# Substitutions at a Tyrosine-Rich Helical Surface

The target is an Ariadne domain-containing protein from Acariformes, the group that includes many mites; the chain used here may be only one domain of it.

Target sequence: MNAREALKKYLFYYERWENHARSLRLEAQTLEQIKTRIHEKVMSNKGTWIDWQYLLDAASLLAKCRYTLQYTYPYAYYMESSRKQLFEYQQAQLEAEIENLSWKIERAETTDRGELENQMDIAEKRRSTLLKDFLSS

The binder is a small protein of three helices joined by loops.

Starting design: QSKKKAKVVKKVVKKILKALDGLSPFSDPSEQIEVPVSIVEEDIDDSEDEEDKEVLISLLFFFLFFPKLKQ

Backbone model:
Amino acid sequence: MNAREALKKYLFYYERWENHARSLRLEAQTLEQIKTRIHEKVMSNKGTWIDWQYLLDAASLLAKCRYTLQYTYPYAYYMESSRKQLFEYQQAQLEAEIENLSWKIERAETTDRGELENQMDIAEKRRSTLLKDFLSS
Amino acid sequence: QSKKKAKVVKKVVKKILKALDGLSPFSDPSEQIEVPVSIVEEDIDDSEDEEDKEVLISLLFFFLFFPKLKQ
């Protein structure tokens, strides 16, 4: 592999790692907004902290899914070509569930709690599947 | 060669993910970069194999390259 091809390969995986790092930073801001909204609801007697905890759990899982996926990209850079297609399919599946979870969290006011919790279960299962494939290879 | 490099990276990524799972997802964003960097630096210092060191140094470029691209 010549130097130009090596750089293109590096940048392909670096950009994906970096995109998730950026998303994590942005989602940390969303989390702070969620904390503020929960505080306002509790102070105005619209439930207790326990009633709203599921939003914090959702944001926590989103972050965990993101950095799990994020750090698989440096590993994928070094993977053999024969295994890379299946692994990258698993990465894409988790990414889709991350984006769906992110979308539902941003719209928590109009998203049914059961629907959000179901998406959390789906995302966690995809994260676990990716990790099992990662650890076994 | 590439199987050996992938195995080295896999081991350190496993350490990184375990360490990040131990942090609060609400912790300071700087810790999310400092912890992975620290783990890789420790593995570089502990490594007896020059090829392993080269792979780990290359991995640090993922974590540190971002600030340089912004300049």

All structures and outcomes here are computed by a prediction model, and no experiment has confirmed any of them.

In the starting model, binder helix 1 runs along target tyrosines Tyr67, Tyr71, Tyr75 and Tyr78, with Lys10 and Lys14 near the target's C-terminal end. Helix 3 brings Phe62 and Phe63 to a patch that includes Tyr10, Tyr14 and Trp17. In the loop after helix 1, Phe26 meets Leu31 and Lys35. Helix 2 adds little beyond Pro36 against Tyr71. This design is the first current lead.

## Trial 1: p.Leu59Ile and p.Phe62Leu

Problem: Both residues lie on binder helix 3. Leu59 touches target Pro74, while Phe62 sits among Tyr10, Tyr13, Tyr14, Trp17 and Pro74. What happens when Leu59 becomes a branched isomer and Phe62 loses its ring?

Solution: The double variant is a much poorer predicted binder, and the lead stands. Its interface is not modelled reliably enough to read new contacts. Loss of the aromatic ring is a plausible cause, but this pair cannot separate the two substitutions.

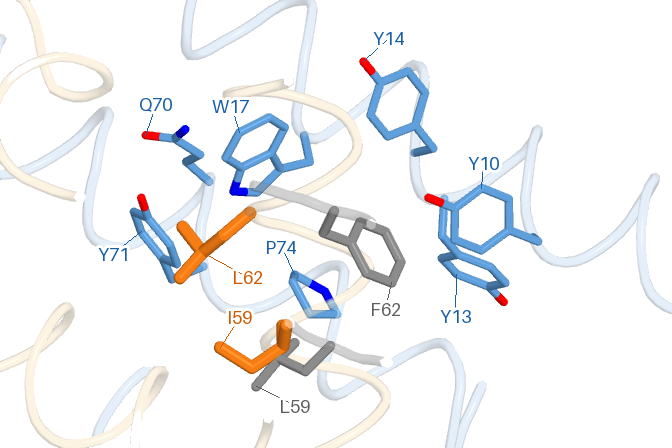
Close-up of p.Phe62Leu and p.Leu59Ile, the variant laid onto the earlier design's pose, with old side chains gray, new ones orange, and target residues including Tyr10, Tyr13, Tyr14, Trp17 and Pro74 blue. Throughout, dashed lines are the polar contacts of just the one model drawn; a bond that most other predictions lack is treated as absent in the text.

## Trial 2: p.Phe62Leu

Problem: Now Phe62 changes alone, in the same setting of target tyrosines, Trp17 and Pro74. Can leucine, greasy but not aromatic, fill in for it?

Solution: By the score the variant is far inferior, so the current lead is kept. Again no dependable contacts can be listed for Leu62. This single substitution is enough to cause a large predicted loss, probably because leucine is smaller and cannot offer the aromatic face that phenylalanine presents to the target's rings.

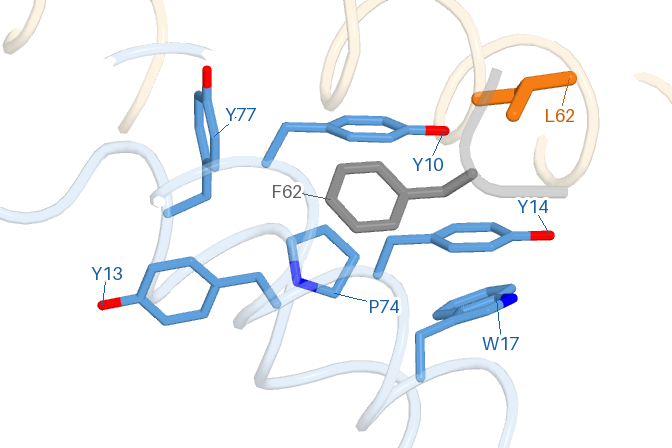
Close-up of p.Phe62Leu with target residues Tyr10, Tyr13, Tyr14, Trp17, Pro74 and Tyr77.

## Trial 3: p.Lys5Met and p.Val13Asn

Problem: On binder helix 1, Lys5 lies against target Tyr78, and Val13 rests between Tyr71 and Phe134. One substitution removes a charge; the other puts a polar amide where a hydrophobic side chain was. How does the pair fare?

Solution: It is a much poorer predicted binder, and the lead does not change. The new contacts cannot be read with confidence. Polar Asn13 may suit the greasy surroundings of Tyr71 and Phe134 badly, but Met5 could also contribute.

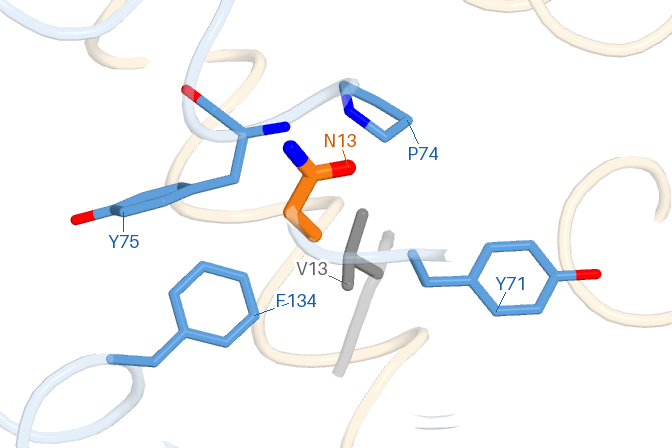
Close-up of p.Val13Asn with target residues Tyr71, Pro74, Tyr75 and Phe134.

## Trial 4: p.Phe65Ile

Problem: Phe65 is in the loop after helix 3, where it touches target Tyr14. Does an aliphatic side chain serve as well there?

Solution: The two designs are practically level by the score, and the current lead is retained. Ile65 keeps no lasting contact with the target. Elsewhere, the backbone of binder Gln32 gains a hydrogen bond to Tyr71, while Leu17 loses its contact with that same tyrosine. The likely reading is that Phe65 contributes little at this edge.

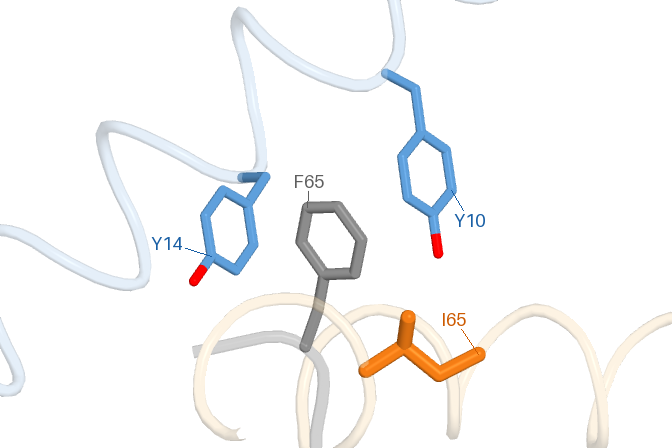
Close-up of p.Phe65Ile with target residues Tyr10 and Tyr14.

## Trial 5: p.Ile33Glu

Problem: Ile33, on binder helix 2, has no lasting contact with the target. What does an acidic side chain do in its place?

Solution: The variant is a better predicted binder and becomes the current lead, so Glu33 is carried forward. Glu33 forms a salt bridge with target Arg25. The pairing of opposite charges, where isoleucine offered nothing, probably accounts for the gain.

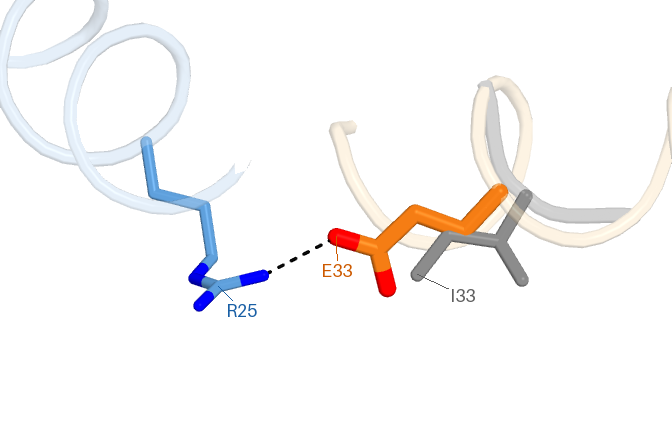
Close-up of p.Ile33Glu with target residue Arg25.

## Trial 6: p.Ile16Met and p.Leu59Val

Problem: Ile16, on helix 1, touches target Tyr71. Leu59, on helix 3, now makes only light contact with Pro74 and Tyr78. Both replacements stay hydrophobic but alter size and shape. Is that harmless?

Solution: The pair is inferior by a wide margin, and the lead with Glu33 remains. No reliable contacts emerge for Met16 or Val59. The earlier contacts do not explain so large a drop, nor do they show which substitution is responsible.

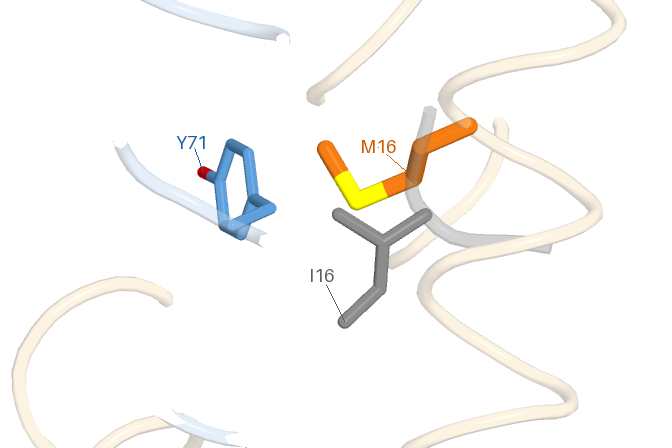
Close-up of p.Ile16Met with target residue Tyr71.

## Trial 7: p.Phe26Tyr

Problem: Phe26, in the loop after helix 1, lies against target Leu31. Tyrosine keeps the ring and adds a hydroxyl. Does that help?

Solution: There is no real difference by the score, and the current lead stays. Tyr26 touches Leu31 and also Lys35, while binder Lys10 loses its contact with Ser137. Keeping the aromatic ring probably preserves most of what this position offers.

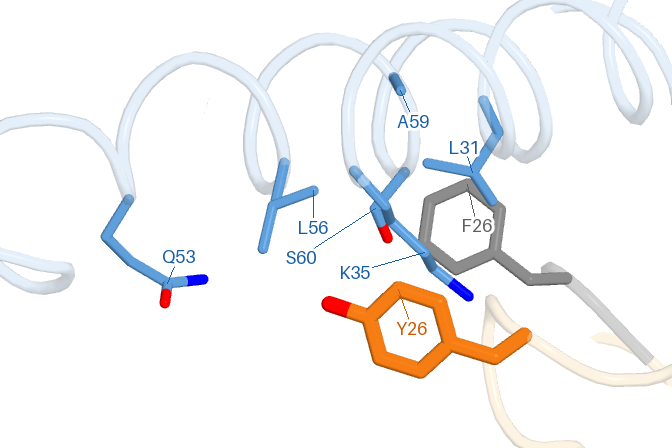
Close-up of p.Phe26Tyr with target residues Leu31, Lys35, Gln53, Leu56, Ala59 and Ser60.

## Trial 8: p.Gln32Arg

Problem: Gln32, on helix 2 beside Glu33, has no steady target contact in the lead. What follows from a longer, positively charged side chain?

Solution: This is a superior design by the score, and it becomes the current lead, carrying both Arg32 and Glu33. Arg32 makes only a glancing contact with target Tyr67. Meanwhile, the side chain of Lys10 loses a hydrogen bond to the backbone of Leu135, and the backbone of Asp21 loses one to Tyr67. The listed contacts do not explain the improvement.

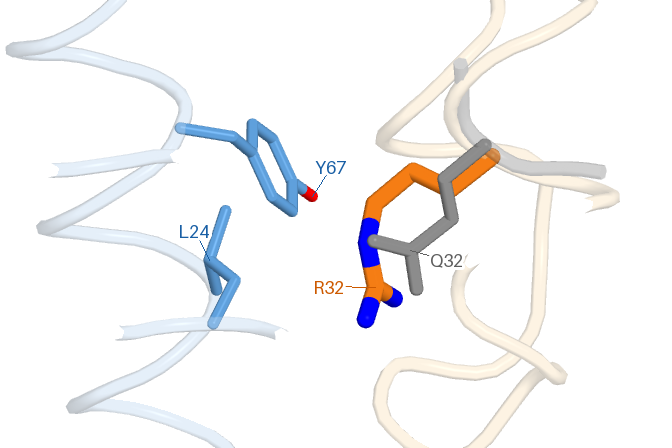
Close-up of p.Gln32Arg with target residues Leu24 and Tyr67.

## Trial 9: p.Ala6Leu and p.Ser58Asn

Problem: Ala6, on helix 1, touches target Tyr78, and Ser58, on helix 3, hydrogen-bonds to the same tyrosine. Can a larger hydrophobic group and a longer polar one improve this corner?

Solution: The result is about even, so neither substitution is kept. Leu6 reaches Tyr75, Tyr78 and Met79, but Asn58 only grazes Tyr78 and loses the hydrogen bond. Asp21 regains its backbone hydrogen bond to Tyr67; Lys3 loses its salt bridge with Glu80, and Pro29 its contact with Arg25. Gains and losses may simply offset each other.

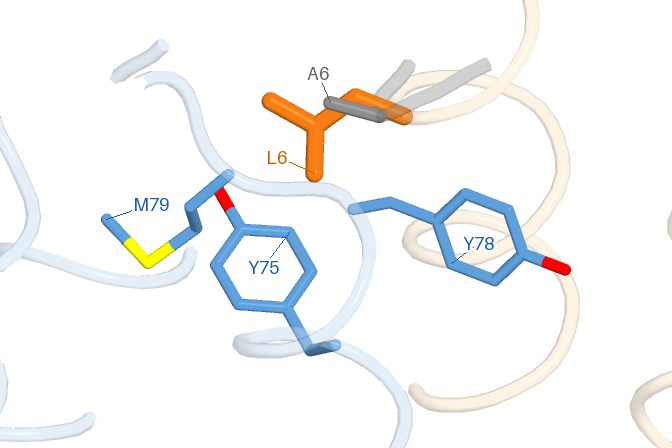
Close-up of p.Ala6Leu with target residues Tyr75, Tyr78 and Met79.

## Trial 10: p.Leu59Glu

Problem: Leu59 still makes light contact with target Pro74 and Tyr78. Can a carboxylate do better beside a tyrosine?

Solution: The variant is a poorer predicted binder, and the lead holds. Glu59 does gain a hydrogen bond to Tyr78, and binder Phe63 and Leu64 pick up Tyr13 and Trp17 respectively. Yet Lys3 loses Glu80, and Val55 loses Tyr78. A likely reason is that placing a charge in a largely hydrophobic spot costs more than the new hydrogen bond returns.

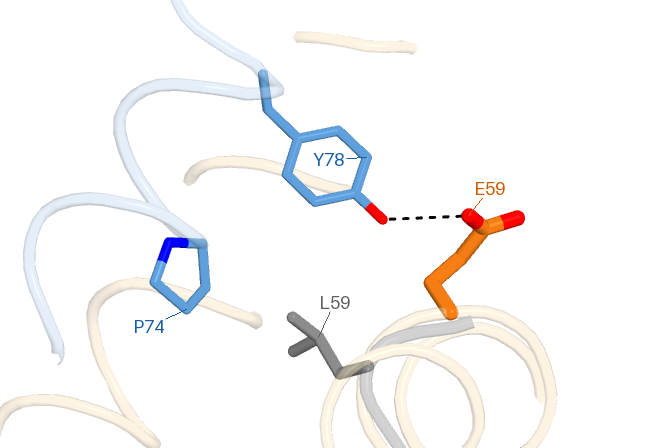
Close-up of p.Leu59Glu with target residues Pro74 and Tyr78.

## Trial 11: p.Val13Ile

Problem: Val13 on helix 1 again faces target Tyr71 and Phe134. Is there profit in a slightly larger aliphatic side chain?

Solution: Nothing meaningful changes by the score, and Val13 stays in the lead. Ile13 touches the same target residues. Lys3 loses its salt bridge with Glu80, and Ala6 its contact with Tyr78. The similar size and greasiness of the two side chains probably explain the tie.

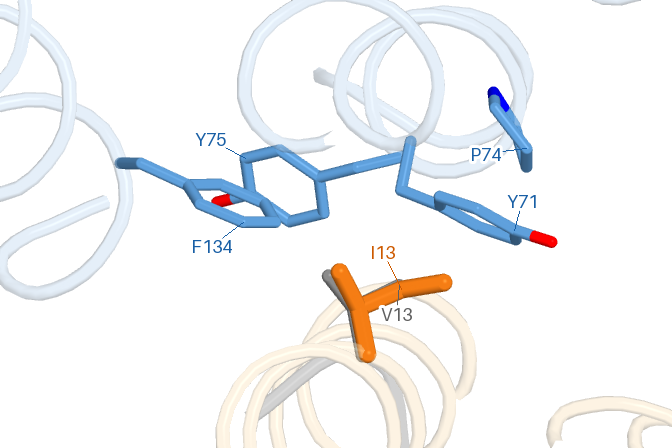
Close-up of p.Val13Ile with target residues Tyr71, Pro74, Tyr75 and Phe134.

## Trial 12: p.Lys10Arg and p.Phe66Leu

Problem: Lys10 on helix 1 touches target Tyr75, Phe134 and Ser137, and its side chain hydrogen-bonds to the backbone of Asp133, though Arg83, also positive, is close. Phe66, in the final loop, touches Tyr14 and Glu18 and makes a backbone hydrogen bond to Tyr14. What does changing both do?

Solution: The pair matches the current lead, which is retained. Arg10 keeps the same neighbors but hydrogen-bonds to the backbone of Ser137 instead. Leu66 retains only a slight touch on Tyr14. Arg10 keeps the positive charge, which may help explain the small effect.

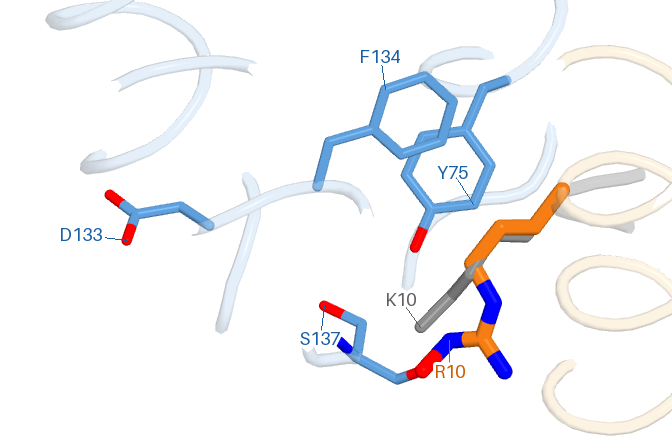
Close-up of p.Lys10Arg with target residues Tyr75, Asp133, Phe134 and Ser137.

## Trial 13: p.Lys10Arg

Problem: Here Lys10 is replaced alone, from the same contacts with the target's C-terminal end. Does arginine show an advantage by itself?

Solution: It does not: the variant is on a par with the lead, and Lys10 stays. The side chain of Arg10 hydrogen-bonds to the backbone of Leu135 and Ser137 and still touches Tyr75, Phe134 and Ser137. The two positively charged side chains seem interchangeable here.

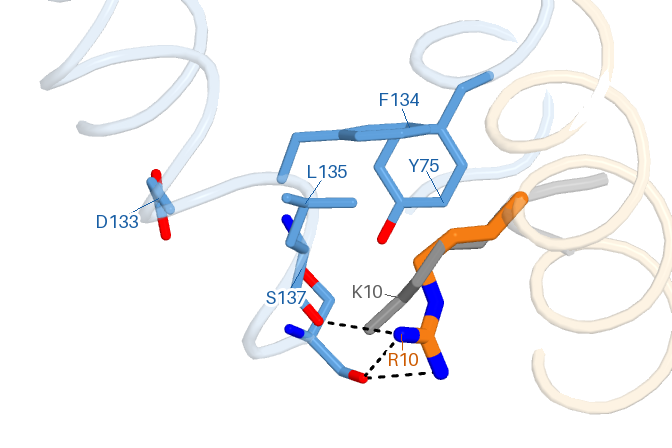
Close-up of p.Lys10Arg with target residues Tyr75, Asp133, Phe134, Leu135 and Ser137.

## Trial 14: p.Lys14Ile and p.Pro25Asn

Problem: Lys14 on helix 1 touches target Phe134, and its side chain hydrogen-bonds to that residue's backbone. Pro25, in the following loop, touches Ser60. What if the first turns hydrophobic and the second polar?

Solution: The score barely separates the variant from the current lead, which continues unchanged. Ile14 touches Phe134 and Leu135; Asn25 adds a hydrogen bond to Ser60. Lys10 also gains side-chain hydrogen bonds to the backbone of Phe134 and Leu135. New hydrophobic and polar contacts may balance the bond lost at Lys14.

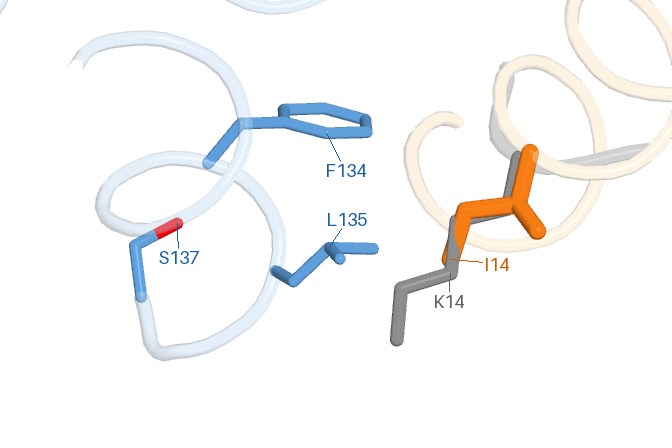
Close-up of p.Lys14Ile with target residues Phe134, Leu135 and Ser137.

## Trial 15: p.Ser58Asn

Problem: Ser58 on helix 3 hydrogen-bonds to target Tyr78. Does its longer amide relative work as well when it is the only substitution?

Solution: The variant is equivalent by the score, and Ser58 remains. Asn58 merely brushes Tyr78, without the hydrogen bond, while Lys10 gains one to the backbone of Leu135. The bond from Ser58 therefore appears to be worth little in the prediction.

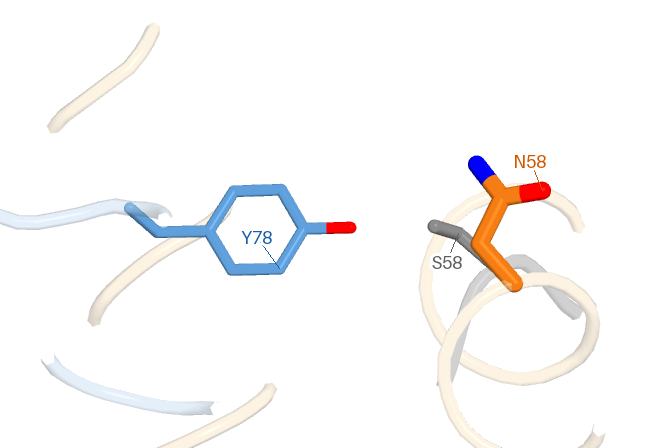
Close-up of p.Ser58Asn with target residue Tyr78.

## Trial 16: p.Phe26Trp and p.Phe62Trp

Problem: Phe26, in the first loop, touches target Leu31 and Leu56. Phe62, on helix 3, sits among Tyr10, Tyr13, Tyr14, Trp17 and Pro74. Can a larger aromatic side chain improve on phenylalanine at both sites?

Solution: The double variant is a better predicted binder and becomes the current lead, with both tryptophans carried forward. Trp26 adds contact with Lys35, and Trp62 extends to Tyr73 and Tyr77, though Ser58 loses its hydrogen bond to Tyr78. Larger aromatic surfaces probably help, but the pair does not reveal how the gain is shared.

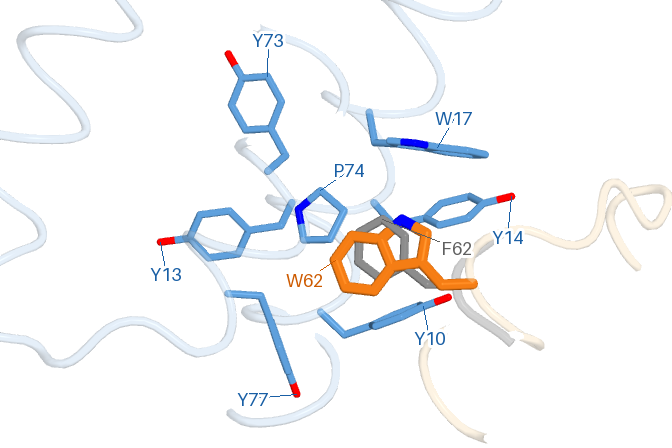
Close-up of p.Phe62Trp with target residues Tyr10, Tyr13, Tyr14, Trp17, Tyr73, Pro74 and Tyr77.

## The final design

The overall best is the lead from trial 16, carrying p.Phe26Trp, p.Gln32Arg, p.Ile33Glu and p.Phe62Trp. It is a far better predicted binder than the starting design.

Final design: QSKKKAKVVKKVVKKILKALDGLSPWSDPSEREEVPVSIVEEDIDDSEDEEDKEVLISLLFWFLFFPKLKQ

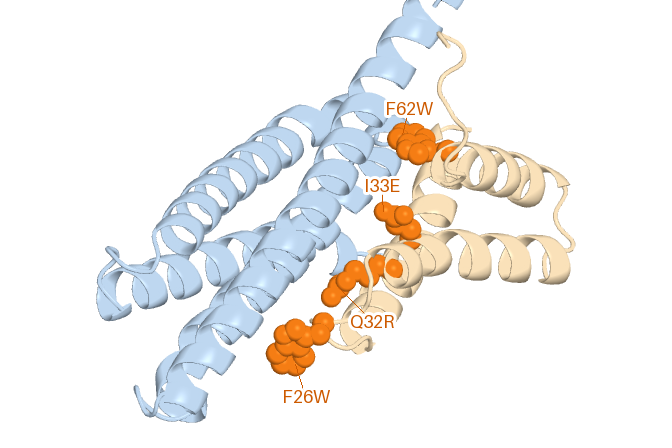
The whole final complex, with the target pale blue, the binder pale orange, and side chains that differ from the start shown as orange spheres.

## What this target wants from a binder

The predictions favor a large aromatic side chain at position 62, facing the target's Tyr10, Tyr13, Tyr14, Trp17 and Pro74; leucine there is best avoided. Position 26 also suits an aromatic ring near Leu31. Tryptophan appears at both sites in the best design, but its separate value at each is untested.

On helix 1, Val9, Val13, Ile16, Leu17 and Leu20 form a hydrophobic face against the target's tyrosines. Position 13 accepts valine or isoleucine, while asparagine is suspect, having failed only alongside Met5. Position 10 works with either lysine or arginine near the target's C-terminal end.

On helix 2, an acid at position 33 is favored because it can pair with target Arg25. Arginine at 32 is also favored, for reasons the contacts leave unclear. At position 59, the predictions favor leucine over glutamate; isoleucine and valine appear only in poor pairs, so their own effects remain open. Positions 58 and 65 tolerate the changes tried, making them less pressing places to seek improvement.